The target is a DUF4352 domain-containing protein from Myxococcota.

Target sequence: MGFFKDLKNKVTGGAATVHVQVPSARRGQAVAVNVQATAKANGKVNAVYLLVRGTETCEVKDNDHQDAKMKDEKVRGRKISFENRITIAGAQEIKEGQTYNWEGVLELPSNVNPSFNGTMIDHEWELQAGLDMAGNDPDSGWQTFQVS

Starting antibody, heavy chain then light, each numbered sequentially from its own first residue: VH: QVQLQQSDAELVKPGASVKISCKASGYTFTFRGMHWAKQKPEQGLEWIGYISPWDGKTKYNEKFKGKATLTADKSSSTAYMQLNSLTSEDSAVYFCKRKGYKHWGQGTTLTVSS VL: DIQMTQSPASLSVSVGETVTITCRASENIDDALAWYQQKQGKSPQLLVYAADKLADGVPSRFSGSGSGTQYSLKINSLQSEDFGSYYCQHSYTDVWTFGGGTRLEIK

Structure prediction before any mutation:
Amino acid sequence: MGFFKDLKNKVTGGAATVHVQVPSARRGQAVAVNVQATAKANGKVNAVYLLVRGTETCEVKDNDHQDAKMKDEKVRGRKISFENRITIAGAQEIKEGQTYNWEGVLELPSNVNPSFNGTMIDHEWELQAGLDMAGNDPDSGWQTFQVS
Amino acid sequence: QVQLQQSDAELVKPGASVKISCKASGYTFTFRGMHWAKQKPEQGLEWIGYISPWDGKTKYNEKFKGKATLTADKSSSTAYMQLNSLTSEDSAVYFCKRKGYKHWGQGTTLTVSS
Amino acid sequence: DIQMTQSPASLSVSVGETVTITCRASENIDDALAWYQQKQGKSPQLLVYAADKLADGVPSRFSGSGSGTQYSLKINSLQSEDFGSYYCQHSYTDVWTFGGGTRLEIK
Repeated sequence: MGFFKDLKNKVTGGAATVHVQVPSARRGQAVAVNVQATAKANGKVNAVYLLVRGTETCEVKDNDHQDAKMKDEKVRGRKISFENRITIAGAQEIKEGQTYNWEGVLELPSNVNPSFNGTMIDHEWELQAGLDMAGNDPDSGWQTFQVS
Repeated sequence: QVQLQQSDAELVKPGASVKISCKASGYTFTFRGMHWAKQKPEQGLEWIGYISPWDGKTKYNEKFKGKATLTADKSSSTAYMQLNSLTSEDSAVYFCKRKGYKHWGQGTTLTVSS
Repeated sequence: DIQMTQSPASLSVSVGETVTITCRASENIDDALAWYQQKQGKSPQLLVYAADKLADGVPSRFSGSGSGTQYSLKINSLQSEDFGSYYCQHSYTDVWTFGGGTRLEIK
């Protein structure tokens, strides 16, 4: 008795499906980001936005071994190195069954770290598009993109 | 996975203040707003207000203006609700809830007793 | 503020029966309505969003309907795990309002 206890997952309370296309970006240069949404219900959209983040992760061995055959432990770290929210369109209504397109501009500062995969440290860039609505924000989910 | 971990139950005297915390994990805290709700024993849910951790902006149910103060600490990924001038009418379970429909904190029971 | 009037306040029914719970909004909320189930001592769990869209993992015996100011939650072939409290909630504006709740009890 507990089908609600077995629900671990996505609540898709969104009034739209949202997709985002982001090309590779170059620090200090503007790049176009295209957002498409198909409305699943009528709604008021307060804004269309992009969320951008850079994430630094590390993995190092913690050699805490006293006996032969002790396994090395891994120590992991994660830190948000950059985050921003960019409004790309203002208030509007959406109607069930209609498809909408918006173009935003992304310009990362020249002084952020690029995408890289090092021996111990990775730096990854992700972007998400969303519709700001009073209840739930329909969104594209996070999409990885390359930054040079 | 998104988790909202609220502070422990509180027993306080009338006239005091209390600060209830809601620590978020499993998502970027600043990118989603946080709502708070009140539920008195065997009664319904009542919306208190909303805070955007991105810029600190708030909206309140008129009933709770002056009673509740919402804040957020980006560095600890924690939202807070302070309740002032407590009376027995403030005895309730308080929930934090991330914007969207699904993710609720476990609730914090507040008992105001002389 | 938009008021939500939920009925009935309580209902005593047997396993296998069909139950309908209603919510009336004081003004048009354009399908911006969610239904939650709450077990004693637990947080609310989403059943329905956008008036008629079933949340992932919720059994198909639950359904939502309605438009404008009047909305309903229907539970077909009630199961023993369905007893508890039910709430509607509008999200048409940033000032959310919940219905008064319906306690569903085993007869």

Every structure and every verdict on binding below is computed; nothing was measured.

Trial 1. How would heavy Thr30Asn, in CDR-H1 of the starting design, change the interaction with the target?

Prediction: It would strengthen it, clearly enough that Asn30 is carried forward. Heavy Thr30 hydrogen-bonds to target Glu83, and Asn30 does the same. Asparagine's larger polar side chain may suit this acidic neighbor better, but the contacts alone don't account for the gain.

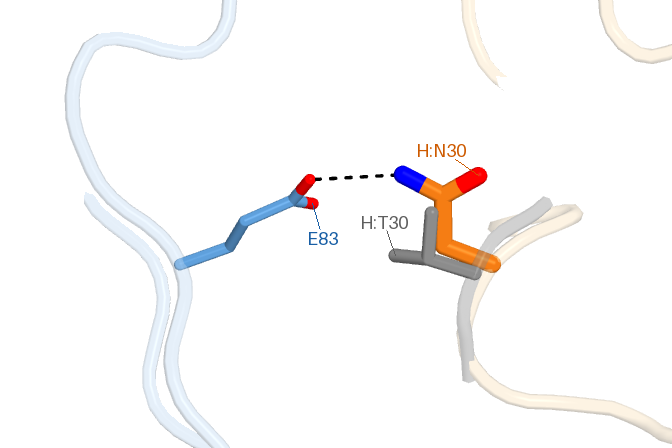
Close-up of heavy Thr30Asn beside target Glu83, with the old side chain gray, the new one orange and the target's residue blue. In every panel, a dashed line is a polar contact in that particular model; the discussion ignores those that don't recur across predictions.

Trial 2. Is the binding of the binder to the target lower or higher after light Ala50Ile and Lys53Asp, both in CDR-L2, are added to the best design so far?

Prediction: Higher, and both mutations are kept. Light Ala50 only grazes target Ala41, while Ile50 packs against Gly14 and Ala15. Light Lys53 lies against target Lys40, a pairing of like charges; Asp53 removes that clash, though it shows no steady contact here. Two contacts disappear elsewhere: heavy Arg32 to Gln128 and light Tyr49 to Gly14. The added greasy surface and the charge change both plausibly help, but the trial can't divide the credit.

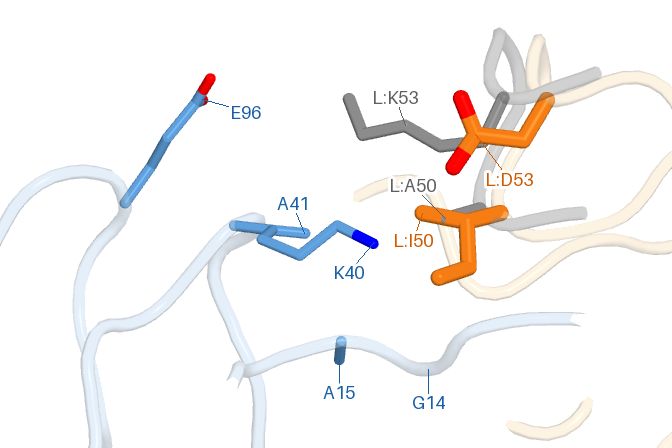
Close-up of light Ala50Ile and Lys53Asp, with target Gly14, Ala15, Lys40 and Ala41 among the residues drawn.

Trial 3. Determine whether binding rises after heavy Gly100Gln, in CDR-H3, is made in the best design so far.

Prediction: Yes, it rises, and Gln100 joins the best design so far. Heavy Gly100 pairs backbone to backbone with target Gly135. Gln100 gives that up, but its side chain hydrogen-bonds to the backbone of Asp137 and to Asp139. Heavy Arg32 also gains hydrogen bonds to Tyr49 and Gln128, and the backbone of heavy Tyr101 gains one to Asn136. The likely reason is that glycine has no side chain to offer this polar stretch, and glutamine does.

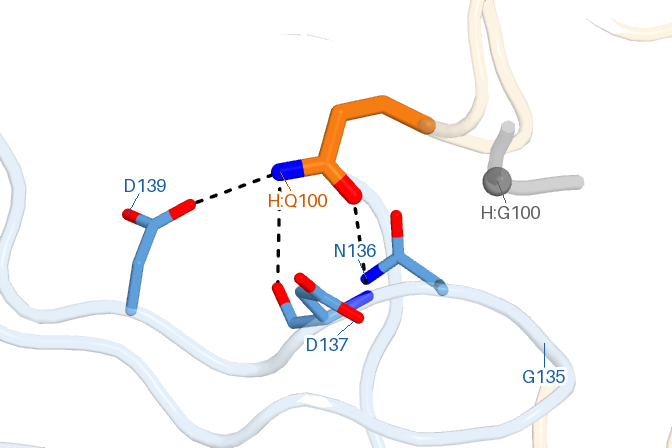
Close-up of heavy Gly100Gln, with target Gly135, Asn136, Asp137 and Asp139 drawn.

Trial 4. I'm planning to introduce heavy Phe31Tyr, in CDR-H1, and light Asp56Gln, in CDR-L2, into the best design so far. What happens to binding?

Prediction: Binding decreases sharply, so neither mutation is kept. Heavy Phe31 packs against target Leu51, Glu83, Asn84 and Trp142; Tyr31 holds all of these but Asn84. Light residue 56 stays at the edge, with Asp56 near Lys10 and Gln56 near Lys10 and Val11. Heavy Lys99 even gains packing on Gly135. Tyrosine's added hydroxyl may sit poorly in a largely greasy spot, and losing a negative charge near Lys10 may also cost something. The contacts don't explain so large a drop, nor say which mutation causes it.

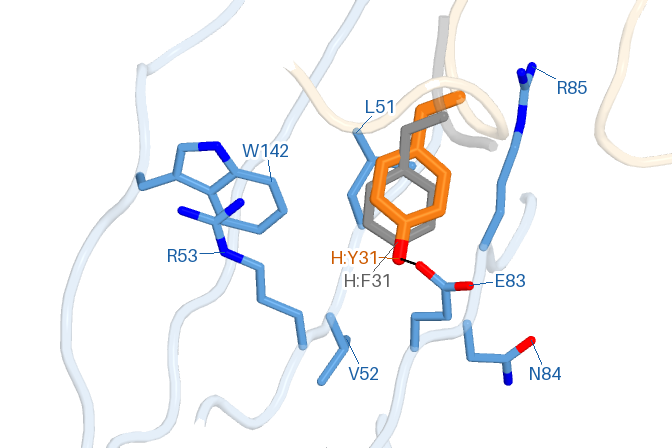
Close-up of heavy Phe31Tyr, with target Leu51, Glu83, Asn84 and Trp142 among the residues drawn.

Trial 5. How would light Asp94Glu, in CDR-L3, change the interaction between the best design so far and the target?

Prediction: It likely wouldn't change it, and Asp94 stays. Light Asp94 lightly touches target Asn46 and Ala134; Glu94 keeps only the touch on Ala134. The charge is the same and the contacts are marginal either way, which fits a flat result.

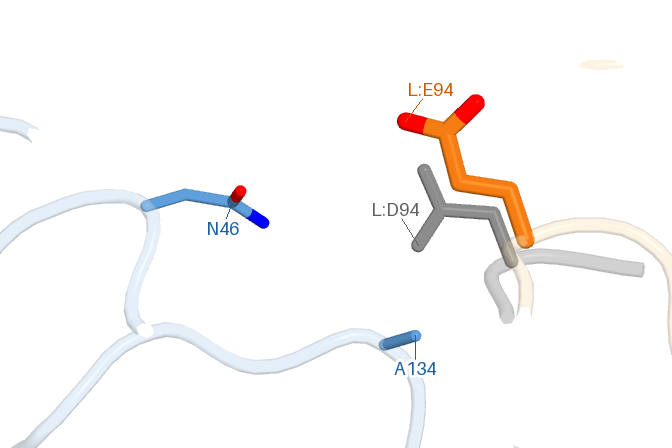
Close-up of light Asp94Glu, with target Asn46 and Ala134 drawn.

Trial 6. Is binding lower or higher after heavy Lys99Gln, in CDR-H3, is made in the best design so far?

Prediction: Lower, by a wide margin, and Lys99 stays. Heavy Lys99 forms salt bridges with target Asp132 and Asp137 and hydrogen-bonds to the backbone of Met133. With Gln99, the modelling no longer settles on a trustworthy arrangement, so its contacts can't be read. Glutamine is polar but uncharged, so it can't replace the salt bridges, the probable source of the loss.

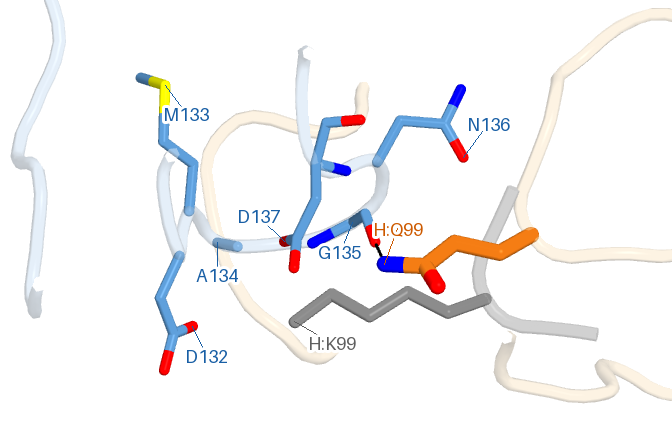
Close-up of heavy Lys99Gln, with target Asp132, Met133 and Asp137 among the residues drawn.

Trial 7. Determine whether binding rises after light Ile50Phe, in CDR-L2, and light Tyr92Met, in CDR-L3, enter the best design so far.

Prediction: No, it stays flat, and neither is adopted. Light Ile50 packs against target Ala15 and Lys40; Phe50 covers Gly14, Ala15 and Ala41 instead. Light residue 92 only skims Ala134, as tyrosine or as methionine. Heavy Gln100 gains packing on Asn136, while light Tyr49 loses Thr12. One hydrophobic side chain seems to stand in for another at position 50, though offsetting effects from the pair can't be excluded.

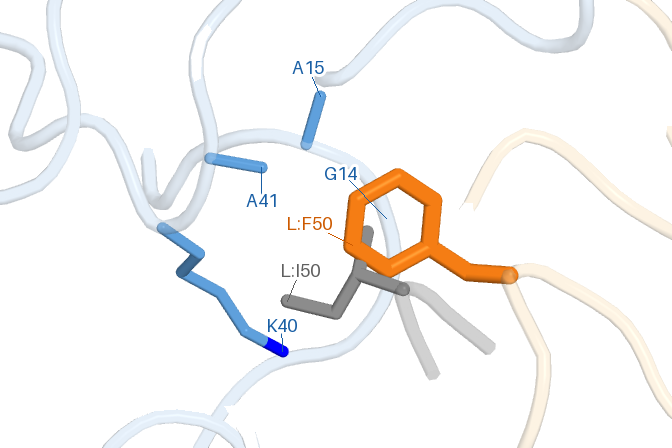
Close-up of light Ile50Phe, with target Gly14, Ala15, Lys40 and Ala41 drawn.

Trial 8. I'm planning to introduce heavy Phe31Val, in CDR-H1, and heavy Lys102Thr, in CDR-H3, into the best design so far. What happens to binding?

Prediction: Binding decreases, again by a lot, and both are dropped. Heavy Phe31 packs on target Leu51, Glu83, Asn84 and Trp142, but Val31 reaches only Leu51. Heavy Lys102 grazes Thr12, whereas Thr102 packs on Val11. The whole binder also shifts on the target, and light Tyr49 loses Thr12. Valine is smaller and not aromatic, so it probably fills this site poorly, but Lys102Thr may share the blame.

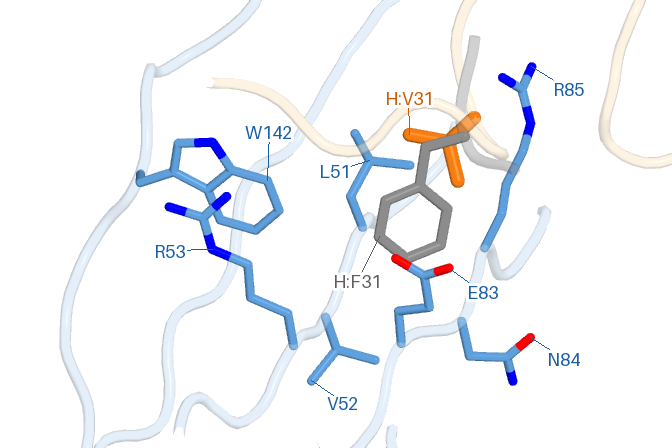
Close-up of heavy Phe31Val, with target Leu51, Glu83, Asn84 and Trp142 among the residues drawn.

Trial 9. How would light Tyr49Leu, in the framework, and light Ile50Leu, in CDR-L2, change the interaction between the best design so far and the target?

Prediction: They would strengthen it, and both are carried forward. Light Tyr49 packs on target Thr12 and Gly13, while Leu49 makes no steady contact. Light Ile50 packs on Ala15 and Lys40, and Leu50 keeps both and adds Ala41. The wider greasy contact at position 50 may help, but the pair was tested together and the loss at position 49 leaves the gain only partly explained.

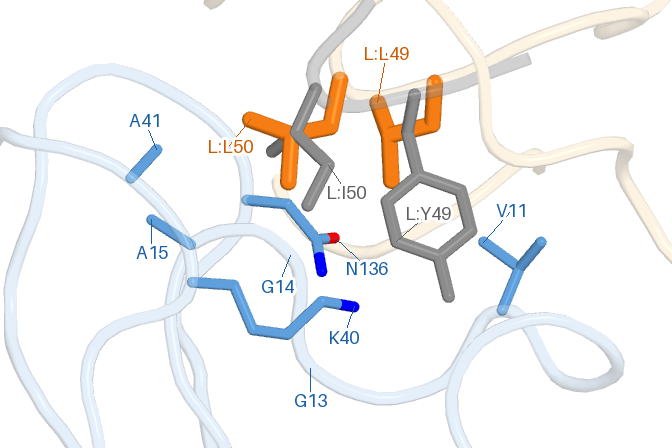
Close-up of light Tyr49Leu and Ile50Leu, with target Gly13, Ala15, Lys40 and Ala41 among the residues drawn.

Trial 10. Is binding lower or higher after heavy Asn30Gln, in CDR-H1, and heavy Gln100Ile, in CDR-H3, are made in the best design so far?

Prediction: Lower, and severely so; neither is kept. Gln30 retains both the hydrogen bond to target Glu83 and the packing on it. Heavy Gln100 packs on Asn136 and Asp137 and hydrogen-bonds to Asp139 and to the backbone of Asp137. Ile100 packs on Gly135 and Asn136, with a hydrogen bond from its own backbone to Asn136. Heavy Lys99 gains Gly135, but heavy Tyr101 loses its backbone bond to Asn136 and light Leu50 loses Lys40. Isoleucine's side chain can't hydrogen-bond, a likely handicap here, though Asn30Gln isn't cleared.

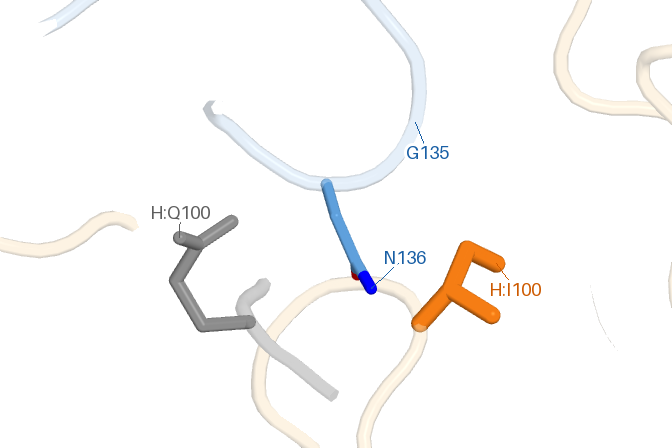
Close-up of heavy Gln100Ile, with the old binder laid onto the new pose and target Gly135 and Asn136 drawn.

Trial 11. Determine whether binding rises after heavy Lys99Asn, in CDR-H3, is made in the best design so far.

Prediction: No, it falls steeply, and Lys99 remains. Heavy Lys99 bridges to target Asp132 and Asp137 and hydrogen-bonds to Met133's backbone. For Asn99, the computed arrangement is too uncertain to read contacts from. Asparagine is shorter than lysine and carries no charge, so it can't supply the salt bridges either.

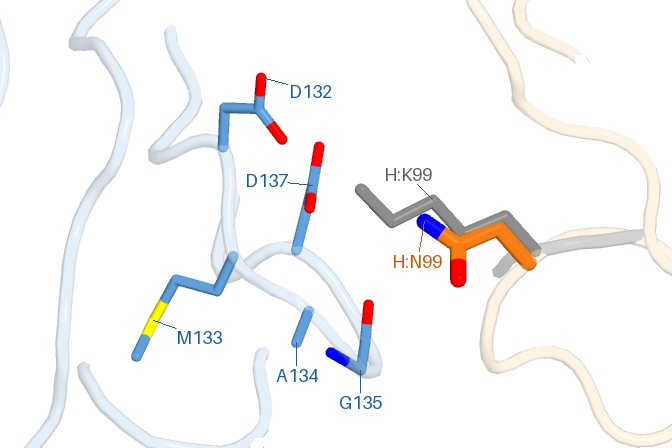
Close-up of heavy Lys99Asn, with the variant laid onto the earlier design's pose and target Asp132, Met133 and Asp137 among the residues drawn.

Trial 12. I'm planning to introduce heavy Arg32Lys, in CDR-H1, and light Asp53Glu, in CDR-L2, into the best design so far. What happens to binding?

Prediction: Binding stays put, and the existing residues are retained. Heavy Lys32 reproduces Arg32's hydrogen bonds to target Tyr49 and Gln128 and its salt bridge with Asp139. Light Glu53 keeps the salt bridge that Asp53 now makes with Lys40. Heavy Tyr101 loses its packing on Val11, without visible cost. Each swap preserves charge, which probably explains the level result.

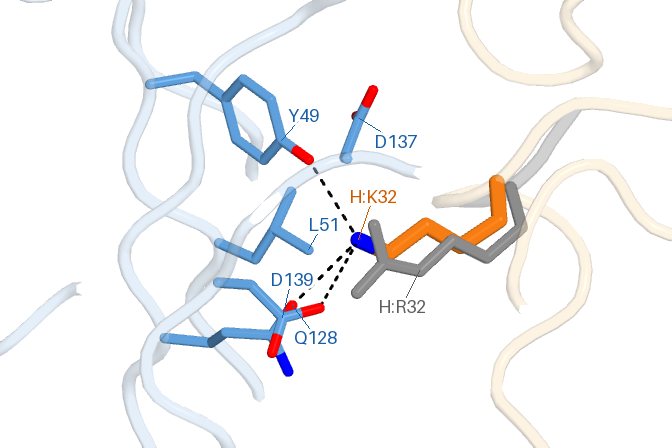
Close-up of heavy Arg32Lys, with target Tyr49, Gln128 and Asp139 among the residues drawn.

Trial 13. How would heavy Tyr101Arg and light Tyr92Phe, in CDR-H3 and CDR-L3, change the interaction between the best design so far and the target?

Prediction: They would weaken it greatly, so both are rejected. Heavy Tyr101 packs on target Val11, and its backbone hydrogen-bonds to Asn136. Arg101 keeps the backbone bond and gains a salt bridge with Asp139, but loses Val11, and heavy Arg32 loses its own bridge to Asp139. Light Phe92 still touches Ala134 but no longer Lys44, and light Leu50 loses Lys40. The new charge appears to replace an existing interaction rather than add one; the share due to Tyr92Phe is unknown.

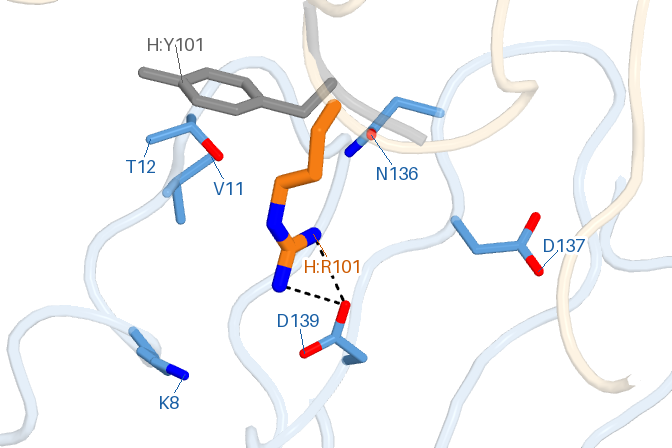
Close-up of heavy Tyr101Arg, with target Val11, Asn136 and Asp139 among the residues drawn.

Trial 14. Is binding lower or higher after light Asp30Glu, in CDR-L1, is made in the best design so far?

Prediction: Neither; it is essentially the same, and Asp30 stays. Light Asp30 packs on target Asn42, and Glu30 does so too while adding a hydrogen bond to it. Heavy Tyr101 again loses Val11. The two acids are chemically alike, and the extra bond brings no predicted advantage.

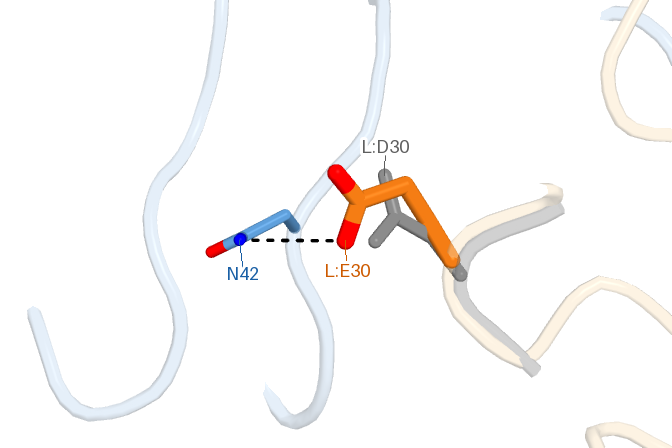
Close-up of light Asp30Glu, with target Asn42 drawn.

Trial 15. Determine whether binding rises after heavy Tyr101His, in CDR-H3, and light Ser91Gly, in CDR-L3, enter the best design so far.

Prediction: No, it falls, plainly though not drastically, and neither is kept. Heavy His101 keeps the backbone hydrogen bond to target Asn136 but not the packing on Val11. Light Ser91 merely brushes Ala134 and Gly135, while Gly91 pairs backbone to backbone with Gly135. Light Leu50 loses Lys40. Histidine is smaller and more polar than tyrosine, which may suit Val11 less well, but the two mutations can't be separated.

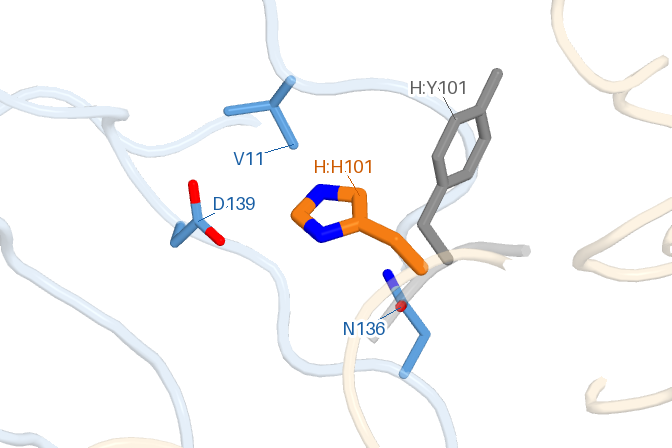
Close-up of heavy Tyr101His, with target Val11, Asn136 and Asp139 drawn.

Trial 16. I'm planning to introduce heavy Trp54Leu, in CDR-H2, and light Ala55Val, in CDR-L2, into the best design so far. What happens to binding?

Prediction: Binding decreases heavily, and both are discarded. Heavy Trp54 packs across target Glu83, Asn84 and Arg85; Leu54 keeps only Arg85. Light residue 55 has no steady contact before or after, and light Leu50 loses Lys40. Leucine lacks tryptophan's broad aromatic surface, so Trp54Leu is the likelier cause, though not an isolated one.

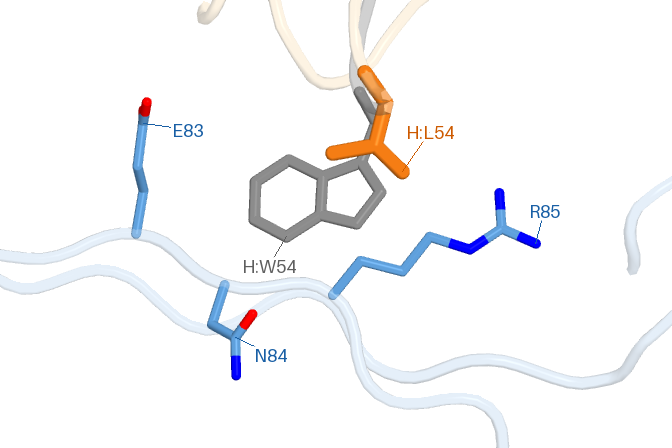
Close-up of heavy Trp54Leu, with target Glu83, Asn84 and Arg85 drawn.

The best design overall is the one from trial 9, predicted to bind far better than the start. It carries heavy Asn30 and Gln100, and light Leu49, Leu50 and Asp53.

Final antibody, heavy chain then light: VH: QVQLQQSDAELVKPGASVKISCKASGYTFNFRGMHWAKQKPEQGLEWIGYISPWDGKTKYNEKFKGKATLTADKSSSTAYMQLNSLTSEDSAVYFCKRKQYKHWGQGTTLTVSS VL: DIQMTQSPASLSVSVGETVTITCRASENIDDALAWYQQKQGKSPQLLVLLADDLADGVPSRFSGSGSGTQYSLKINSLQSEDFGSYYCQHSYTDVWTFGGGTRLEIK

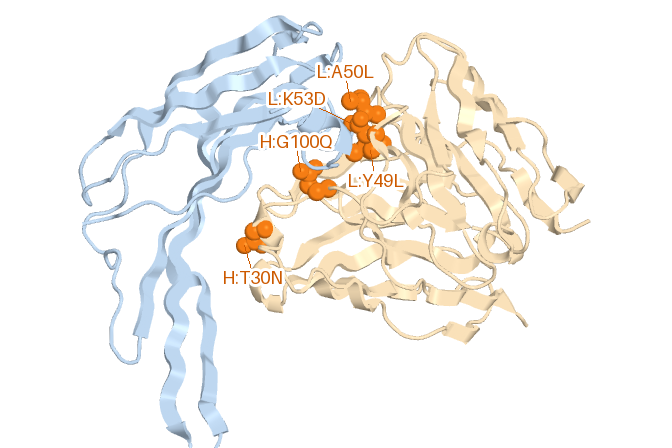
The whole final complex, with the target pale blue, the binder pale orange and the side chains that differ from the start shown as orange spheres.

What does this target want from a binder? The predictions most firmly favor lysine at heavy 99, facing Asp132 and Asp137: both neutral replacements, each tested alone, fail badly. At heavy 100 they favor glutamine, which beats glycine on its own; isoleucine fares badly, but alongside another mutation. Asparagine beats threonine at heavy 30, near Glu83, while glutamine there remains unresolved.

Large aromatic side chains look right at heavy 31 and 54, phenylalanine and tryptophan respectively, although every replacement there came with a second mutation. The same doubt applies to tyrosine at heavy 101, whose packing on Val11 can vanish without predicted harm. A positive charge at heavy 32, facing Asp139, and a negative one at light 53, facing Lys40, seem to matter more than the exact residue. Light 50 favors a hydrophobic side chain, with leucine in the best design.

The things to avoid are uncharged residues at heavy 99, smaller side chains at heavy 31 and 54, and, more tentatively, an extra positive charge at heavy 101. A new contact is no guarantee either: several variants gain one and are still predicted to bind no better, or worse.